The target was a helix-turn-helix protein from Micrococcales, or possibly one domain of it, and the binder was a nanobody.

Target sequence: MQQAPNESDVIRPKWYRARSMRSLGVAVRDARETRGLTQDELADLISSSRPTLSRLERGASVSAETVLEALARCGYEMVVVPRGSQVTVS

Starting nanobody: EVQLVESGGGLVQPGGSLTLSCAASGSISSIDFVAWYRQAPGKKRELVAGIYSDGDTLYMDSVKGRFTISRDNAKNSVYLQMNSLRAEDTAVYYCAARDLSNKRKDYWGQGTLVTVSS

The predicted pose of the binder on its target:
């Protein structure tokens, strides 16, 4: 992938590995930005607030429901696997 | 360089239907995200529904199942079918196009008023 942004298509990672709230927050931010949504817009879509979503993206504690709803609106779901598993997404 | 013109607003009774249209003066097929927003008097503008270049859609919860966003690239237009309208749907509706490539530029229409009243 080159450094320049794409002209007509966004590239969405097939999956994210998130083993901490910090890495989960980074994944949520990247998923949101790739969908072209502002924090306000995503917060409204999940009936939350921009400050709550900002906290999530910085790795602060929020409800699991908030995380799941935010990811769903960005086209992702969470999968639970044994730690150390190798994961592939087709 | 994309100009957007909304149409289809008007007065409708609760439970009624309207179709809003958003006609673009540039190719809308190259725009990553096109959406309808609404703003009621004294309230902030909110995203109602959106559609991506790959056809994927988003809806706010209160309109899901009642509103359907669609695009017709041949007519260079985006539509919002609004069914089962309620008083709380009363607002000025805006079409917006968001270019996510360079600059992330937004293009906005002038708005079309929808009034739901008996």
């Amino acid at each position: 992938m080159q450094q320049a942004p794409n002209e007509s298509d966004v590239i969405r990672p097939k999956w994210y590995r998130a083993r901490s709230m910090r890495s989960l927050g980074v994944a949520v931010r990247d998923a949101r930005e790739t969908r072209g949504l502002t924090q306000d817009e995503l917060a409204d879509l999940i009936s939350s607030s921009r400050p709550t979503l900002s906290r999530l993206e910085r790795g602060a504690s929020v409800s699991a429901e908030t995380v799941l709803e935010a990811l769903a609106r960005c086209g992702y779901e969470m999968v639970v696997v044994p730690r150390g598993s190798q994961v592939t997404v087709s | 360089e994309v100009q957007l013109v909304e149409s289809g607003g008007g007065l409708v009774q609760p439970g009624g239907s309207l179709t809003l249209s958003c006609a673009a003066s540039g190719s809308i097929s190259s725009i990553d995200f096109v959406a309808w927003y609404r703003q009621a008097p004294g309230k902030k503008r909110e995203l109602v529904a959106g559609i991506y270049s790959d056809g994927d859609t988003l809806y706010m919860d209160s309109v899901k199942g009642r509103f359907t966003i669609s695009r017709d690239n041949a007519k260079n237009s985006v539509y919002l079918q609004m069914n089962s309208l309620r008083a709380e749907d009363t607002a000025v509706y805006y079409c917006a196009a968001r270019d996510l490539s360079n600059k992330r530029k937004d293009y906005w229409g002038q708005g079309t008023l929808v009034t739901v009243s008996s």

The site lay mainly along two stretches of helix and loop, Thr34 to Ser47 and Ala72 to Gly75. There the target offered two hydrophobic side chains, Leu37 and Leu45, among the charges of Arg35, Glu41, Asp44 and Arg73. The nanobody met them with all three CDRs and several framework residues. Numbering is sequential along each chain and follows no antibody scheme. All structures and outcomes here were computed, and none was checked by experiment.

## Mutant 1: F33V

Predicted affinity for the target fell after F33V. In the starting design, Phe33 of CDR1 rested against the target's Leu37. The mutant could not be placed reliably, but valine was plausibly too short to reach that leucine. The starting design remained the current lead.

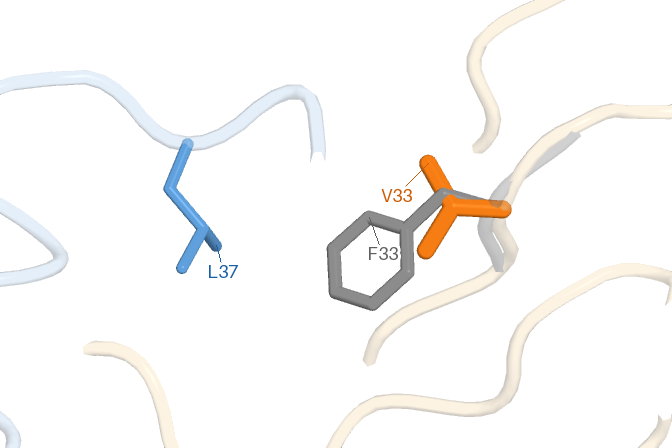
F33V overlaid on the earlier pose near target Leu37, with the old side chain gray, the new one orange and target residues blue. Dashes in these pictures mark polar contacts in a single prediction; a bond that most other predictions lack is treated as absent in the text.

## Mutant 2: S53A and L100N

With S53A and L100N, modelled binding was worse than the current lead's. Ser53 in CDR2 had only grazed the target's Asp9, whereas Leu100 in CDR3 had lain against its Val10 and Gly36. No dependable pose emerged. Losing the hydrophobic leucine seemed the likelier cause, though neither change was tested alone.

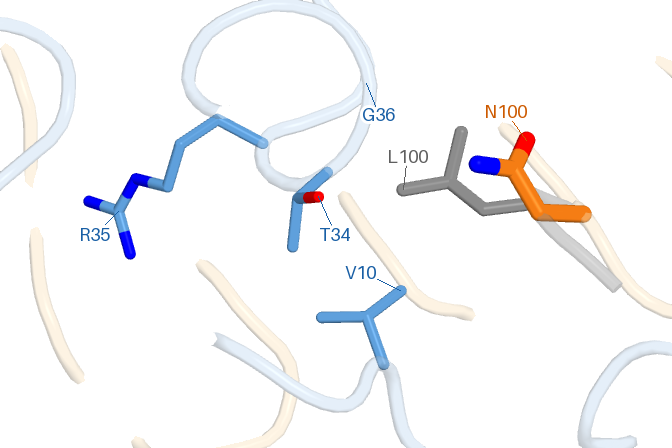
L100N overlaid on the earlier pose, with target Val10, Thr34, Arg35 and Gly36.

## Mutant 3: Y52D

By the model's reckoning, Y52D was a weaker binder than the current lead. Tyr52 in CDR2 had leaned on the target's Arg35 and hydrogen-bonded to its backbone. Aspartate might look a natural partner for arginine, but it gave no convincing complex, perhaps because a short carboxylate could not replace the ring's packing.

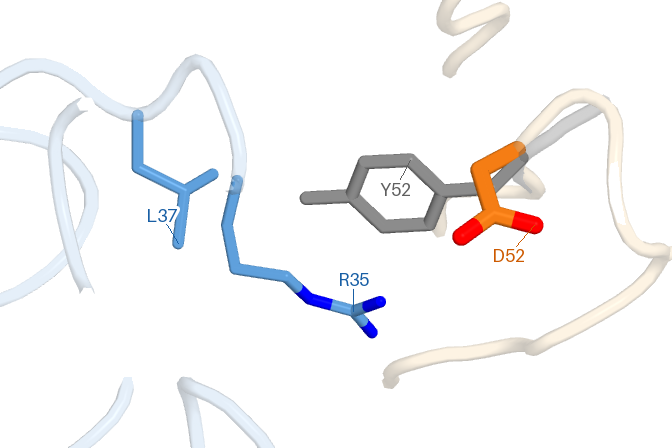
Y52D overlaid on the earlier pose, with target Arg35 and Leu37.

## Mutant 4: Y52R

As for Y52R, the nanobody was predicted to bind worse, and its placement became uncertain. Arginine had ample length, but it probably brought a positive charge close to the target's Arg35 while giving up the aromatic ring.

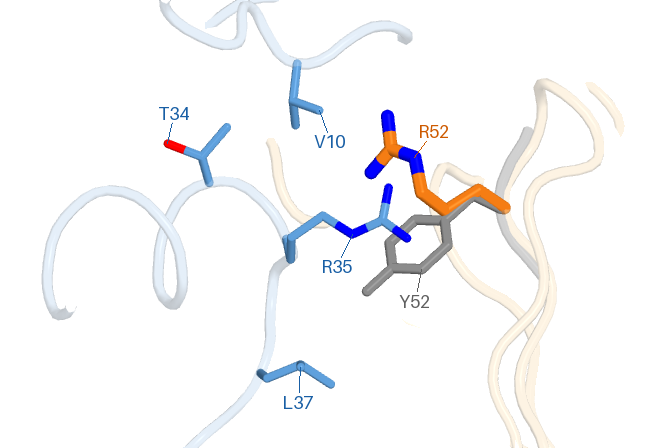
Y52R overlaid on the earlier pose, with target Val10, Thr34, Arg35 and Leu37.

## Mutant 5: Y52E and Y59E

The computed affinity of Y52E with Y59E came out behind the current lead's, with no trustworthy pose. Tyr59 in CDR2 had bonded to the target's Arg73 through its own backbone, which glutamate could in principle do too. That cast suspicion on the ring lost from position 52, without clearing Y59E.

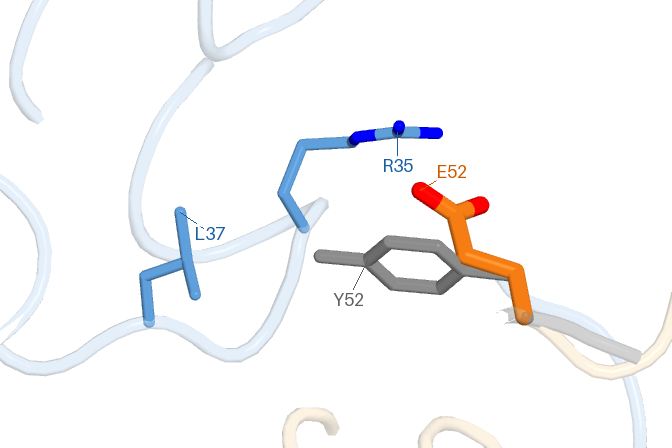
Y52E overlaid on the earlier pose, with target Arg35 and Leu37.

## Mutant 6: F33L

The change F33L loosened the nanobody's predicted hold. Leucine was nearer phenylalanine in size than valine had been, yet it too left the pose unresolved. Hydrophobicity alone apparently did not suffice opposite the target's Leu37, which may have needed the broad face of a ring.

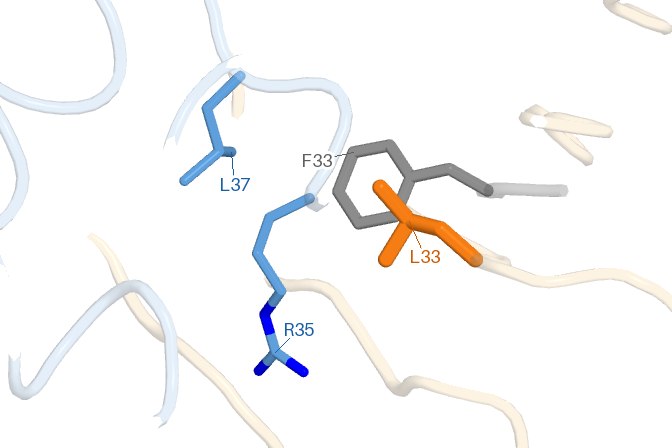
F33L with target Arg35 and Leu37.

## Mutant 7: D32V and R98K

Predicted affinity after D32V and R98K was essentially unchanged. In CDR1, Asp32 had brushed the target's Asp9, and valine now packed against its Val10. In CDR3, lysine kept both of Arg98's interactions with the target, a hydrogen bond to the Gly36 backbone and a salt bridge to Glu41. Neither change was carried forward.

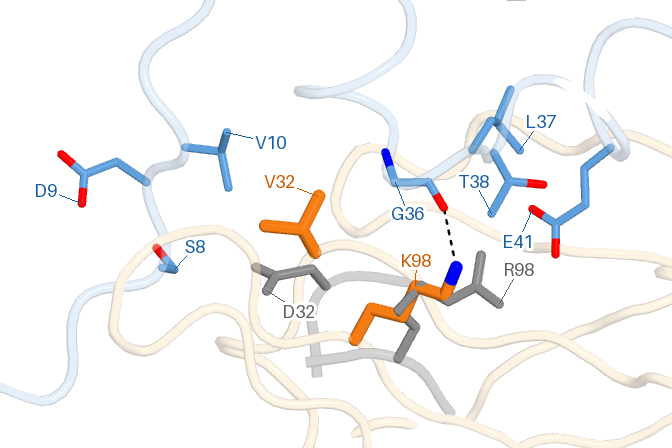
R98K and D32V with target Ser8, Asp9, Val10, Gly36, Leu37, Thr38 and Glu41.

## Mutant 8: S53H and L100R

Binding after S53H and L100R was computed to be worse than the current lead's, and the new contacts could not be read with confidence. Once more a polar residue had replaced the leucine beside the target's Val10 and Gly36. Once more, however, binder position 53 had changed with it, so the blame could not be assigned.

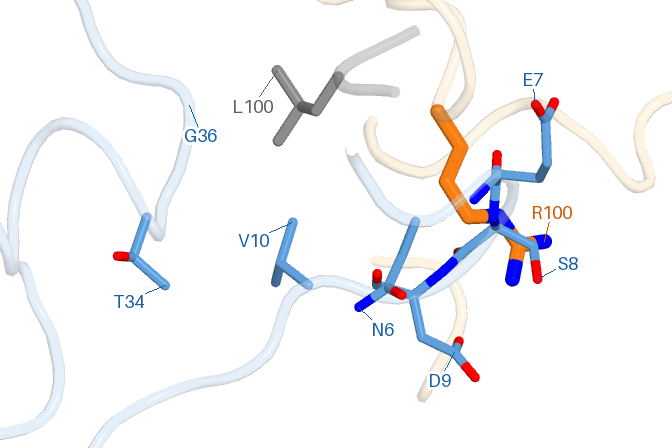
L100R overlaid on the earlier pose, with target Asn6 to Val10, Thr34 and Gly36.

## Mutant 9: D56W

The model made D56W a stronger binder than the current lead. Asp56 in CDR2 had formed a salt bridge with the target's Arg35. Tryptophan instead packed against Arg35 and Gly75 and hydrogen-bonded to the backbone of Arg73. Elsewhere, the binder's Leu58 gained contact with Arg73, while its Leu100 lost the target's Val10.

An indole can cover an arginine's long side chain and still donate a hydrogen bond, which was probably worth more than an exposed ion pair. This mutant became the current lead.

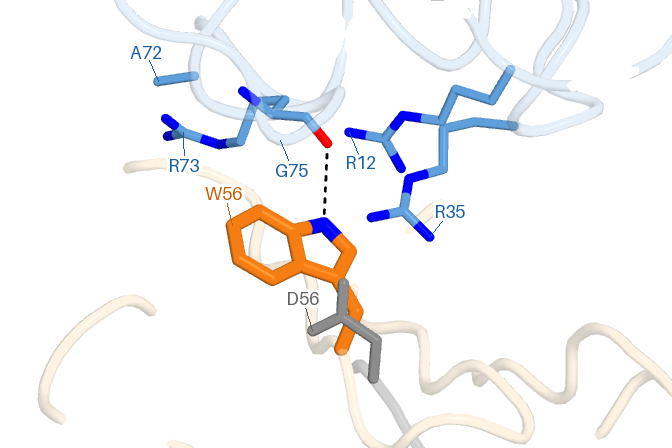
D56W with target Arg12, Arg35, Ala72, Arg73 and Gly75.

## Mutant 10: D32N and Y52F

With D32N and Y52F, the nanobody was expected to bind about as well as before. Position 32 made no lasting contact either way. Phe52, lacking the hydroxyl, lost the hydrogen bond to the target's Arg35 but still packed there and added Leu37. The binder's Trp56 and Leu58 both lost their contacts with the target's Arg73. The pair was not kept.

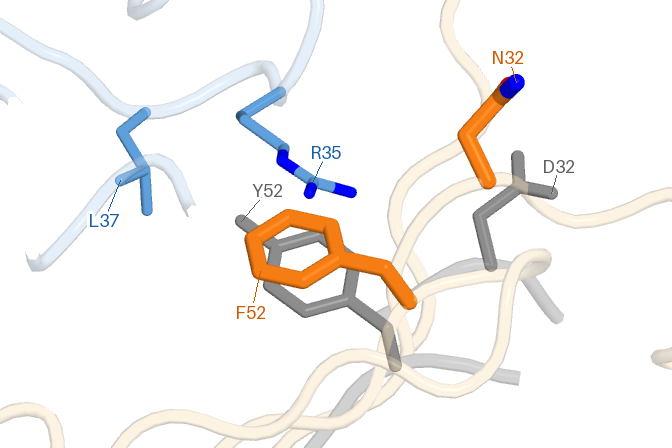
Y52F and D32N with target Arg35 and Leu37.

## Mutant 11: D32N

The predicted affinity of D32N alone came out even with the current lead, which stayed in place. Neither aspartate nor asparagine at this CDR1 position engaged the target steadily. By implication, Y52F had also been roughly neutral in the preceding pair.

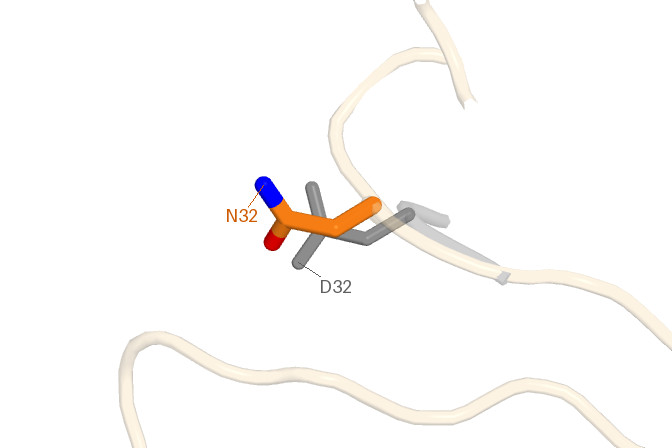
D32N, with no target residue close enough to draw.

## Mutant 12: Y52D and Y59F

Together, Y52D and Y59F made the modelled hold far looser, leaving no credible pose. Phenylalanine should have been able to keep position 59's backbone bond to the target's Arg73. Y52D had already scored poorly alone, so removing the ring from the target's Arg35 was the more probable cause.

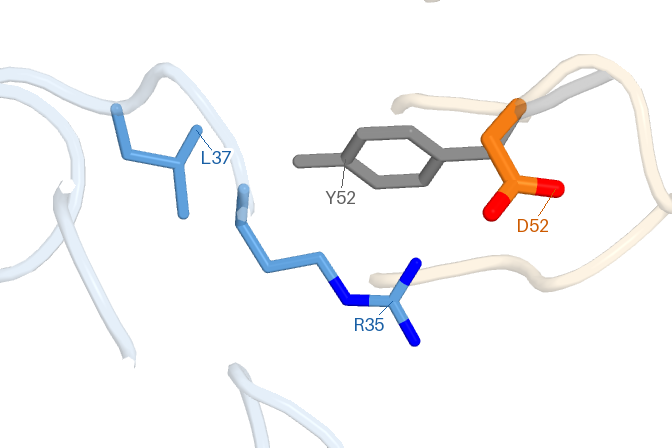
Y52D overlaid on the earlier pose, with target Arg35 and Leu37.

## Mutant 13: L58I

Computed affinity was about the same after L58I. Leu58 in CDR2 had touched the target's Leu37, Leu45 and Arg73, and isoleucine retained all but Leu45. The patch seemed to tolerate a differently branched hydrophobe of equal size. The current lead kept its leucine.

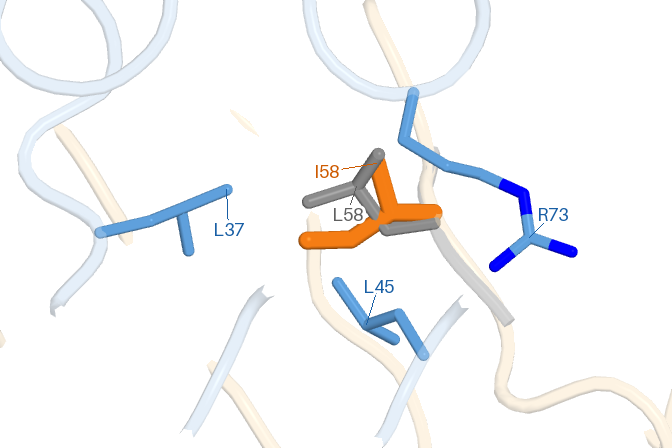
L58I with target Leu37, Leu45 and Arg73.

## Mutant 14: D99R

Predicted binding after D99R was better than the current lead's. The contacts did not explain it: neither residue at this CDR3 position touched the target consistently, and the binder's Trp56 even lost its hydrogen bond to Arg73 of the target. An effect on loop shape or longer-range electrostatics was conceivable. D99R joined D56W in the current lead.

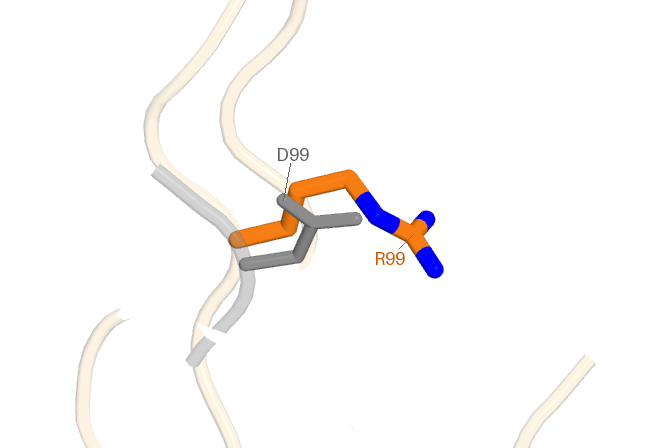
D99R, with no target residue near enough to show.

## Mutant 15: S30G

By the model's estimate, S30G was as good a binder as the current lead. This CDR1 position had no stable target contact before or after, so removing the side chain presumably cost little. The change was not retained.

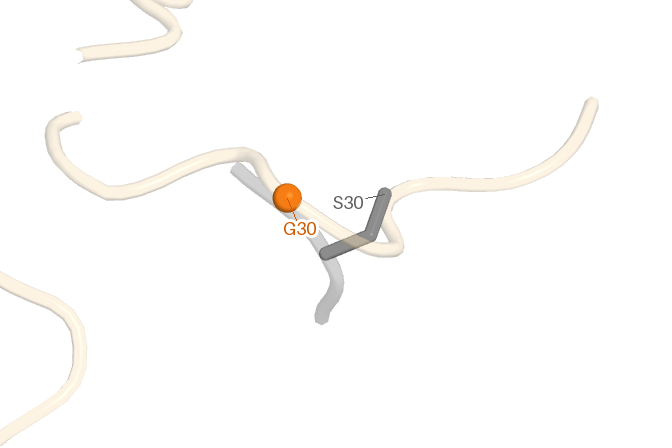
S30G, with no target residue within drawing range.

## Mutant 16: S53N

As for S53N, predicted binding ended up much as before. Neither serine nor asparagine held on to the target. Nearby in CDR2, Asp54 gained a salt bridge to the target's Arg35, and Trp56 recovered its bond to the Arg73 backbone. These extra contacts brought no clear benefit, and the current lead stood.

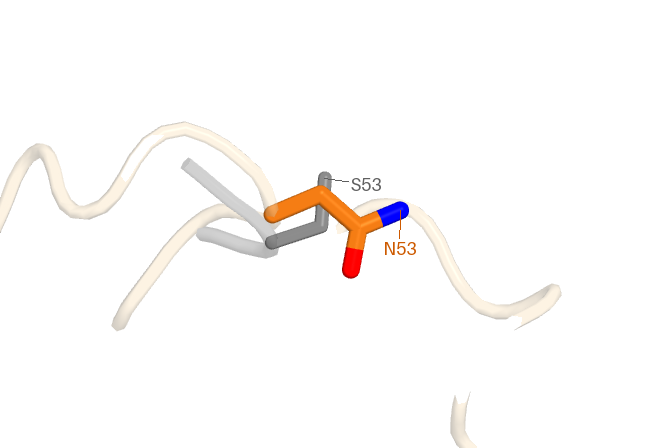
S53N, with no target residue close enough to appear.

## Mutant 17: W56E and R98K

The modelled affinity of W56E with R98K came out far behind the current lead's. Glu56 formed a salt bridge with the target's Arg35 in place of the packing on Arg35 and Gly75. Lys98 kept its bond to the target's Gly36 but lost Glu41.

The whole nanobody shifted. Its Lys44, Leu47 and Leu58 parted from the target's Asp44, Leu45 and Leu37 respectively, while its Arg104 found the backbone of Glu33. Since R98K had been tolerated alongside D32V, losing tryptophan was the likelier cause, although that was not isolated.

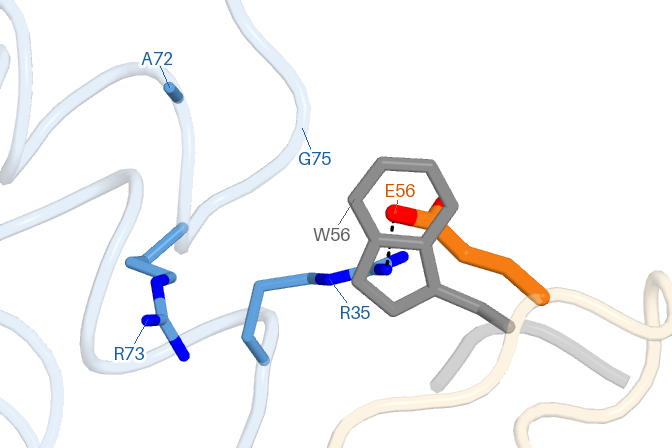
W56E with target Arg35, Ala72, Arg73 and Gly75.

## Mutant 18: Y52F

On its own, Y52F loosened the current lead's predicted hold. Phe52 again traded the hydrogen bond to the target's Arg35 backbone for contact with Leu37. The binder's Asp54 gained a salt bridge to Arg35, and its Trp56 a bond to the Arg73 backbone. The missing hydroxyl may have mattered, but the same loss had been tolerated earlier, so any cost apparently depended on context. The mutant was set aside.

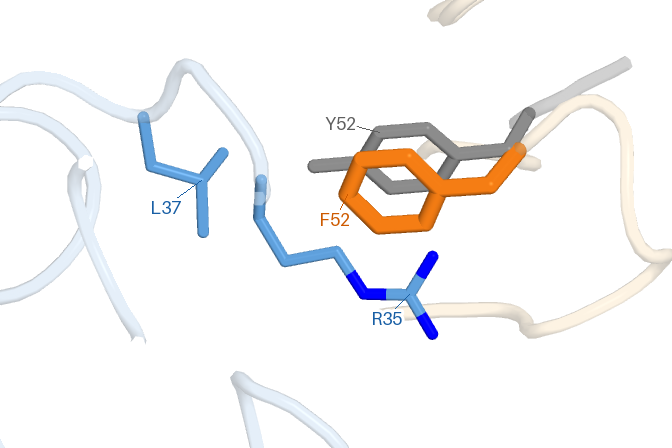
Y52F with target Arg35 and Leu37.

## Mutant 19: Y52F and L58I

Predicted affinity improved after Y52F and L58I together. Phe52 lay against the target's Arg35 and Leu37, and Ile58 against its Leu37, Leu45 and Arg73. The binder's Asp54 and Trp56 gained the same bonds as with Y52F alone. Its Tyr59 lost the backbone bond to Arg73, and its Asp61 no longer sat near the like charge of the target's Glu69.

Alone, Y52F had been unfavorable and L58I, on an earlier lead, neutral. Both side chains met Leu37, so they may have fitted around it better as a pair, perhaps helped by the eased repulsion. Both changes were kept.

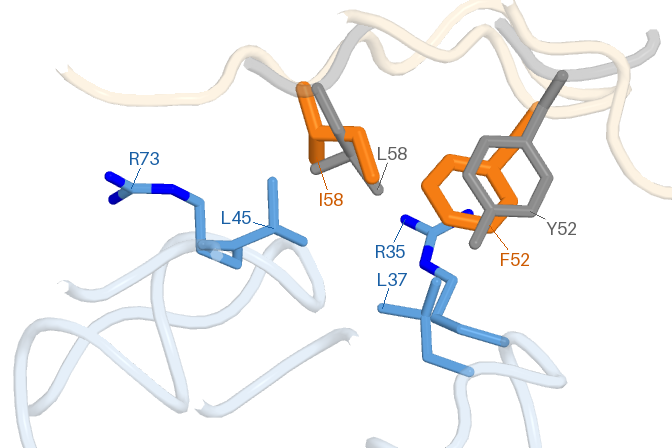
L58I and Y52F with target Arg35, Leu37, Leu45 and Arg73.

## The final design and the target's preferences

The best design carried Y52F, D56W, L58I and D99R. It was predicted to bind far better than the starting nanobody, although confidence in its interface was only moderate.

Final nanobody: EVQLVESGGGLVQPGGSLTLSCAASGSISSIDFVAWYRQAPGKKRELVAGIFSDGWTIYMDSVKGRFTISRDNAKNSVYLQMNSLRAEDTAVYYCAARRLSNKRKDYWGQGTLVTVSS

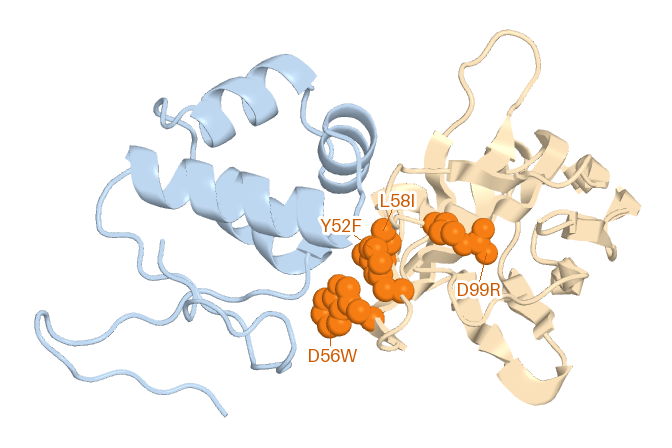
The final complex, with the target pale blue, the binder pale orange and side chains that differ from the start as orange spheres.

The predictions favored aromatic and hydrophobic cover over the target's Arg35, Leu37 and Arg73. On the binder, that meant phenylalanine at 33, tryptophan at 56, a ring at 52 and a branched hydrophobe at 58, with Phe52 coming out ahead only alongside Ile58. They also favored arginine at 99, for reasons the contacts did not reveal.

Around this core, the final model paired the binder's Arg98, Lys44, Asp54 and Asp61 with the target's Glu41, Asp44, Arg35 and Arg73 respectively. Framework Tyr37 and Leu47 met the target's Glu41 and Leu45. Of these binder positions only 98 was varied, and lysine could make the same contacts. Leu100 seemed worth keeping against the target's Gly36, though it was never changed alone, while single changes at binder positions 30, 32 and 53 made little difference.

The predictions argued against smaller aliphatic residues at 33, charged residues at 52 and, less certainly, polar ones at 100. Above all, they discouraged answering the target's Arg35 with an acid at 52 or 56, where an aromatic ring consistently fared better.